User: The target is a bacterial polymerase nucleotidyl transferase domain-containing protein: MNHAILSPHRLQTLLKDFLARHGEEYHLLALGYFGSYARGEATPDSDVDVVFKTDKPDLFVTAMMKQDIEAMLNRPVDVVRLRDKMNPGLKSRIEQEAIYV

The starting minibinder is: GEEEAMRKIIEAVRAARRGKISLREAYRLALENATKLRKALIAAGRPSHIIEMAVNLEKGVAKLYGSGRFTTASLDFLDEIEDVVDEIDRLL

Structure prediction before any mutation:
Amino acid sequence: MNHAILSPHRLQTLLKDFLARHGEEYHLLALGYFGSYARGEATPDSDVDVVFKTDKPDLFVTAMMKQDIEAMLNRPVDVVRLRDKMNPGLKSRIEQEAIYV
Amino acid sequence: GEEEAMRKIIEAVRAARRGKISLREAYRLALENATKLRKALIAAGRPSHIIEMAVNLEKGVAKLYGSGRFTTASLDFLDEIEDVVDEIDRLL
């Protein structure tokens, strides 16, 4: 039950549902995943790397969204806001890997 | 006051980025001083939108600090904390 396998297909479906239900309240312009799940290399122990875009950044909203997605996926989630001013290596990774729902 | 709290947040963020303190310690200091900043802004009678920026900063830092898990995303989030503090400073 709590150790159910999270497939990339299920991840995509759950994030799409999250965006549809909560995108407006979180001011989400885009939502996606990157990292091992996007590369097809995820294991049961893998964290989920989530990327989003917003025109109304808010630190508390970001922290709440991280918590909500962790509860939905029942595993650790990292959330990253894609923006012009950020670490170039991380930005490049996201631009190359991200799958948006 | 306001200036000291903001300076201490920025110092903590930059120290963590340079590897001089841990991410956990940077978030602890950021939370401590975000609380002081909110209180100082209220005591000074600052406009509600500036106080709300500090409230949201404090709440966001508290949630991430309370998670107990510090990763590359936690380091990226420190850049956002610095940006919020800089914007509050600019509006004062």
């Amino acid at each position: 039950m709590n150790h159910a396998i999270l497939s990339p297909h299920r991840l995509q479906t759950l994030l799409k549902d999250f965006l549809a239900r909560h995108g407006e309240e979180y001011h989400l312009l885009a939502l996606g995943y990157f990292g091992s799940y996007a590369r097809g290399e995820a294991t049961p122990d893998s964290d989920v790397d989530v990327v989003f875009k917003t025109d109304k950044p808010d630190l508390f909203v970001t922290a709440m969204m991280k918590q909500d997605i962790e509860a939905m996926l029942n595993r650790p989630v990292d959330v990253v806001r894609l923006r012009d001013k950020m670490n170039p290596g991380l930005k490049s990774r996201i631009e190359q890997e991200a799958i948006y729902v | 006051g306001e200036e000291e709290a903001m300076r201490k947040i920025i110092e903590a963020v930059r120290a963590a980025r340079r590897g001089k303190i841990s991410l956990r310690e940077a978030y602890r200091l950021a939370l401590e001083n975000a609380t002081k900043l909110r209180k100082a802004l209220i005591a000074a009678g600052r406009p509600s939108h500036i106080i709300e920026m500090a409230v949201n900063l404090e709440k966001g830092v508290a949630k991430l600090y309370g998670s107990g898990r510090f990763t590359t995303a936690s380091l990226d989030f420190l850049d956002e904390i610095e940006d919020v503090v800089d914007e509050i400073d600019r509006l004062l």

Where do they meet?

Model: Binder helices 3 and 4 lie against a target helix bearing L59, F60, A63 and K66. The loop between them reaches the target's acidic D47, E70 and D78, while acidic side chains on helix 4 face the target's R81, R83 and K85. All structures and effects described here come from computation, not from experiment.

User: What does the swap D76S do in binder helix 4?

Model: Predicted affinity is much lower. D76 forms a salt bridge with target R83 and rests against target L90. Serine instead hydrogen-bonds to the backbone of target V79 and touches V80, while binder R69 loses several polar contacts. These losses probably outweigh the gains, and the start remains the parent sequence, the one new designs build on.

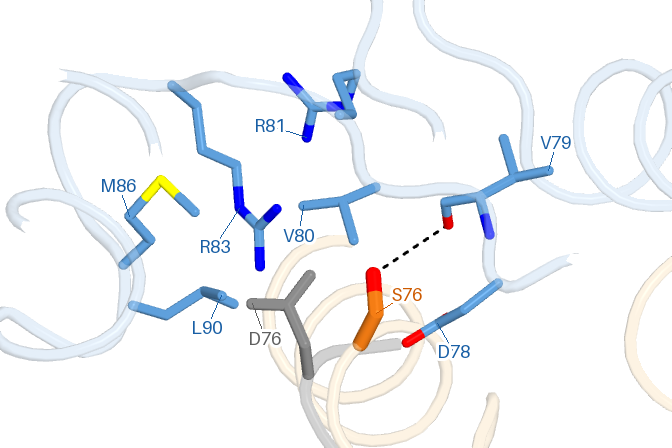
D76S is shown near target V79, V80, R83 and L90, with the old side chain gray, the new one orange and target residues blue. The close-ups each come from a single predicted structure, whose polar contacts are dashed; the description keeps to bonds found in a majority of the models.

User: What about S67L, in helix 3?

Model: This swap is predicted to diminish binding. Serine has no stable partner on the target. Leucine reaches target K66, but binder K63 loses contact with target M64. A nonpolar group may be a poor match for this charged spot.

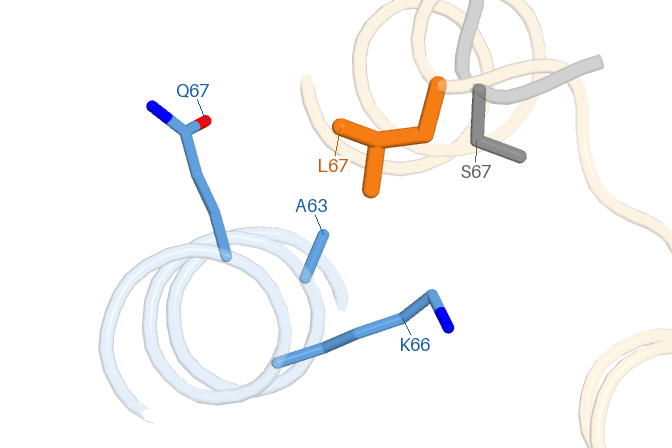
S67L is shown with target A63, K66 and Q67.

User: And S67E?

Model: Predicted binding is improved. Glutamate forms a salt bridge with target K66, which neither serine nor leucine can offer. That attraction apparently outweighs the like charge of nearby target E70. S67E joins the parent sequence.

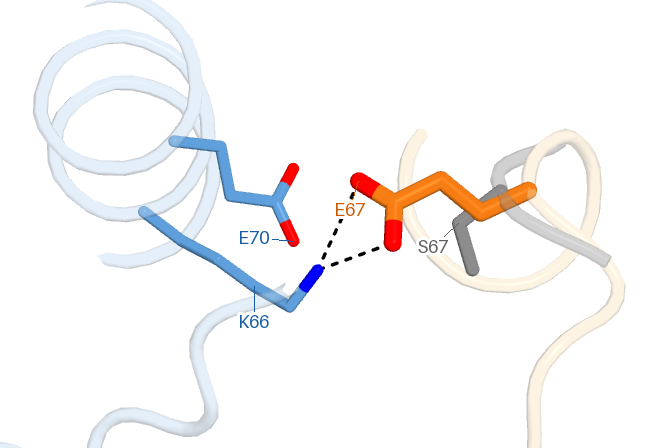
S67E appears beside target K66 and E70.

User: How does the design with L57F in helix 3 fare?

Model: Its predicted affinity is far lower than that of the parent sequence. Leucine only grazes target L59, whereas phenylalanine sits against it. However, binder E80 loses its packing against target L59 and R81, and binder D83 its salt bridge to target K85. The bulky ring may displace helix 4.

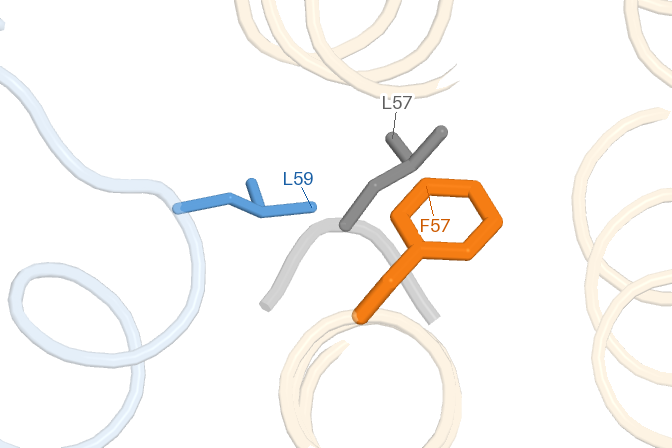
L57F is drawn next to target L59.

User: What happens with R69V, in the connecting loop?

Model: Predicted binding is sharply reduced. Arginine forms salt bridges with target D47, E70 and D78, lies against P76 and hydrogen-bonds to the V77 backbone. Valine keeps none of this, presumably because it is short and uncharged.

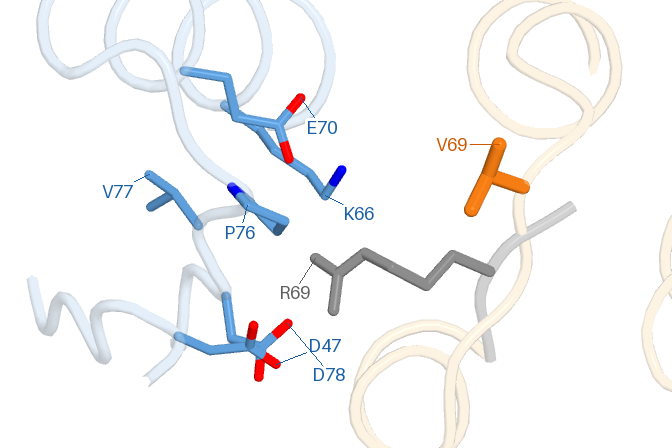
R69V is shown among target D47, K66, E70, P76, V77 and D78.

User: What is the effect of D76E?

Model: It is predicted to be very harmful. Glutamate retains the contacts with target R83 and L90 and adds a backbone hydrogen bond with R83. Elsewhere, binder L64 parts from target K66, and binder V84 from target L59. The local contacts don't explain so large a drop, though the extra length might shift the binder. D76 stays.

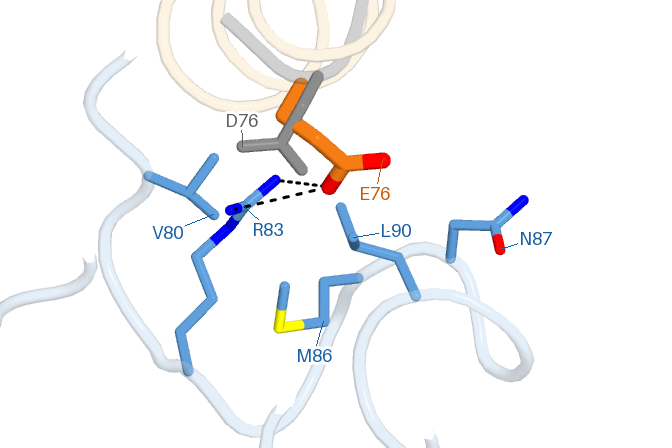
D76E appears with target V80, R83, M86, N87 and L90.

User: How about K63I, in helix 3?

Model: Predicted affinity is higher. Lysine lies along target F60, A63, M64 and Q67, hydrogen-bonding to Q67. Isoleucine gives up that bond and the M64 contact but still touches the other three, and binder N56 now meets target F60. This largely nonpolar patch seems to prefer an uncharged, hydrophobic partner. The parent sequence now carries S67E+K63I.

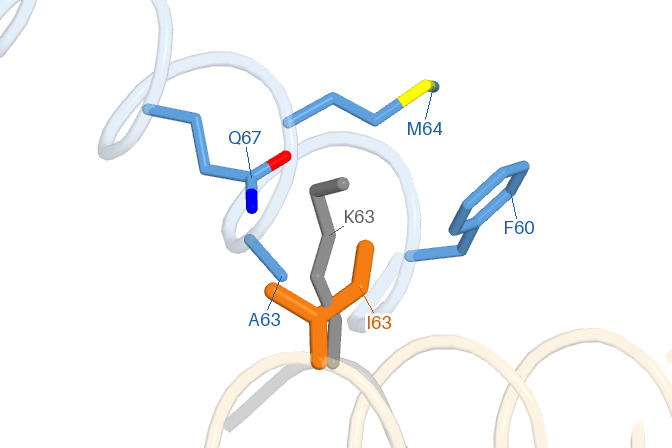
K63I is drawn with target F60, A63, M64 and Q67.

User: What does T72E do in helix 4?

Model: Predicted binding is essentially unchanged. Threonine makes no lasting target contact, while glutamate pairs with target R93, and binder D79 pairs with target R83. Meanwhile binder N56 lets go of target D58, and binder E80 of target L59. Gains and losses may cancel, and the swap is not kept.

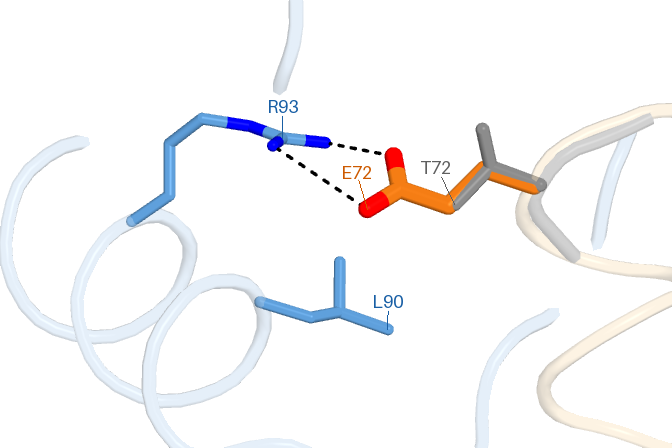
T72E is shown near target L90 and R93.

User: And R69K?

Model: The swap is predicted to be harmful. In the parent sequence, arginine bridges target D47 and D78 and touches P76. Lysine holds only the D47 salt bridge. Positive charge seems to do part of the job, but arginine's broad guanidinium group can engage more partners at once.

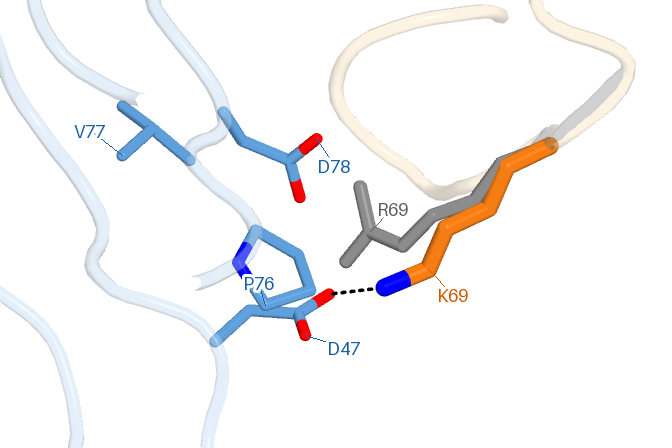
R69K appears with target D47, P76, V77 and D78.

User: What comes of K59F, in helix 3?

Model: It is predicted to be harmless, with no real gain. Both side chains lean on target F60. Lysine's hydrocarbon stem may already supply what this contact needs, so K59 stays.

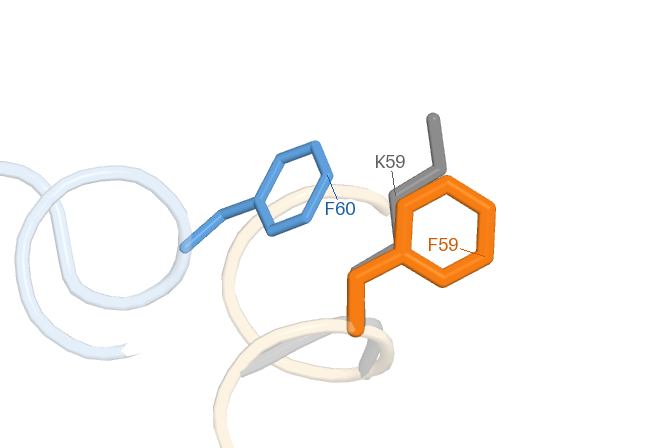
K59F is drawn beside target F60.

User: How does R69Y compare with the parent sequence?

Model: Predicted binding is greatly reduced. The modelled arrangement is too uncertain to assign contacts to tyrosine. A neutral ring cannot replace arginine's salt bridges to target D47 and D78, which plausibly accounts for the drop.

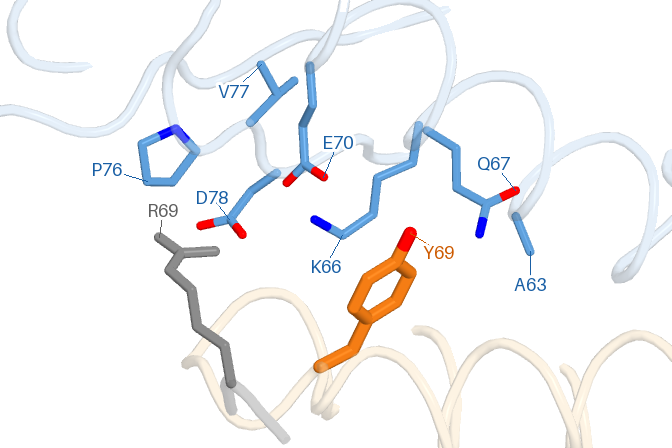
R69Y is shown with target K66, E70, P76, V77 and D78.

User: What about I81V, in helix 4?

Model: This swap is predicted to boost binding. Both residues touch target L59, but with valine, binder L57 also settles against it. Removing a methyl group may let the two helices fit more closely around that leucine. The parent sequence becomes S67E+K63I+I81V.

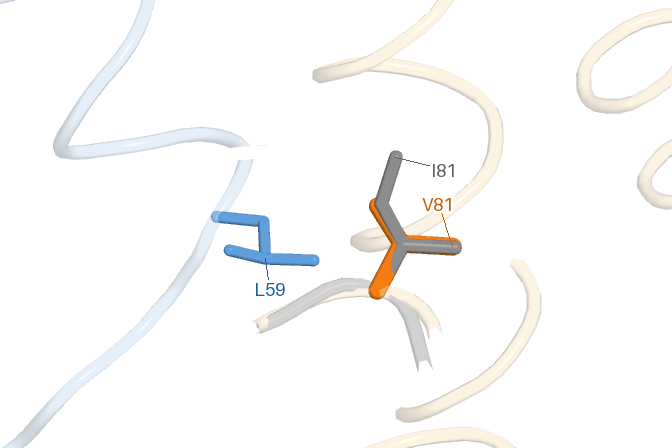
I81V appears next to target L59.

User: What does I63M change?

Model: Predicted affinity is about the same. Methionine keeps isoleucine's contacts with target F60, A63 and Q67 and also reaches target M64. Either hydrophobic side chain appears to suit the patch, and I63 is retained.

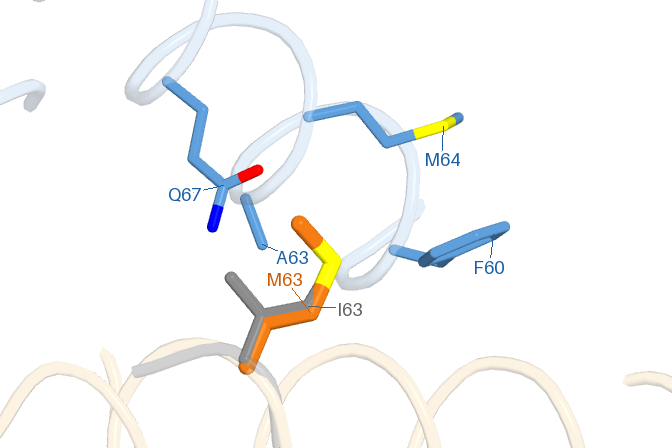
I63M is shown with target F60, A63, M64 and Q67.

User: And N56R, in helix 3?

Model: The design shows little change in predicted binding. Asparagine's hydrogen bond to target D58 becomes a salt bridge, and contact with target F60 persists. The cost of ordering and desolvating a long, charged side chain may offset the attraction. N56 remains.

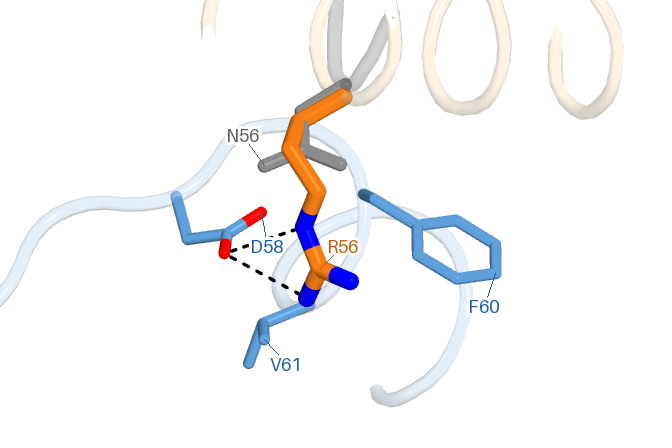
N56R is drawn near target D58, F60 and V61.

User: How does L64M, in the same helix, turn out?

Model: It is predicted to be roughly neutral. Methionine covers target A63 and K66 as leucine does, though binder L57 slips off target L59. The two similarly sized nonpolar residues seem to do much the same job, and the parent sequence keeps leucine.

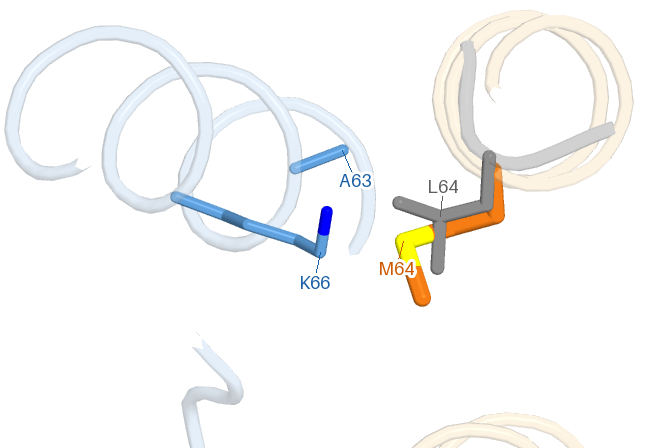
L64M appears beside target A63 and K66.

User: What happens with G60I, also in helix 3?

Model: Predicted affinity is much lower. Glycine just brushes target L59, F60 and A63. Isoleucine presses against L59 and A63, but binder N56 loses its hold on target D58, and binder L57 its contact with target L59. A branched side chain in so narrow a gap probably pushes the helices of the two proteins apart, and the swap is dropped.

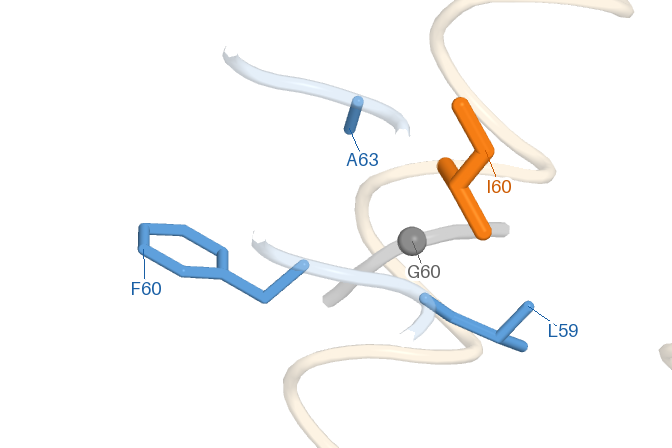
G60I is shown with target L59, F60 and A63.

User: Which design comes out best overall?

Model: It is S67E+K63I+I81V, with a confidently modelled interface and far higher predicted affinity than the start: GEEEAMRKIIEAVRAARRGKISLREAYRLALENATKLRKALIAAGRPSHIIEMAVNLEKGVAILYGEGRFTTASLDFLDEVEDVVDEIDRLL

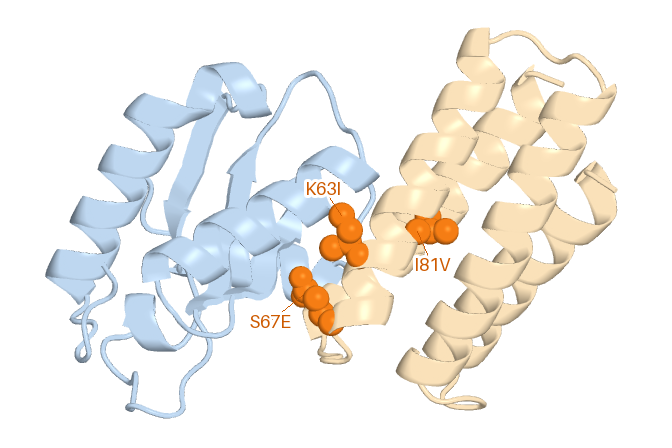
The whole final complex is shown with the target pale blue, the binder pale orange and the side chains that differ from the start as orange spheres.

User: What does this target want from a binder?

Model: The predictions favor a snug nonpolar center with complementary charges around it. Target L59 is surrounded by binder L57, F77, V81 and V84, with valine preferred over isoleucine at 81. The target's F60 and A63 patch suits isoleucine or methionine at binder position 63.

Around that center, they favor arginine at binder position 69 for the target's acidic cluster, aspartate at 76 for target R83, and glutamate at 67 for target K66. Binder E80 and D83 also pair with the target's basic residues, though no swap tests them. Binder positions 56, 59, 64 and 72 tolerate the alternatives tried, without benefit.

The predictions argue against added bulk at binder positions 57 and 60, leucine at 67, and replacing R69 or D76, even with a residue of the same charge.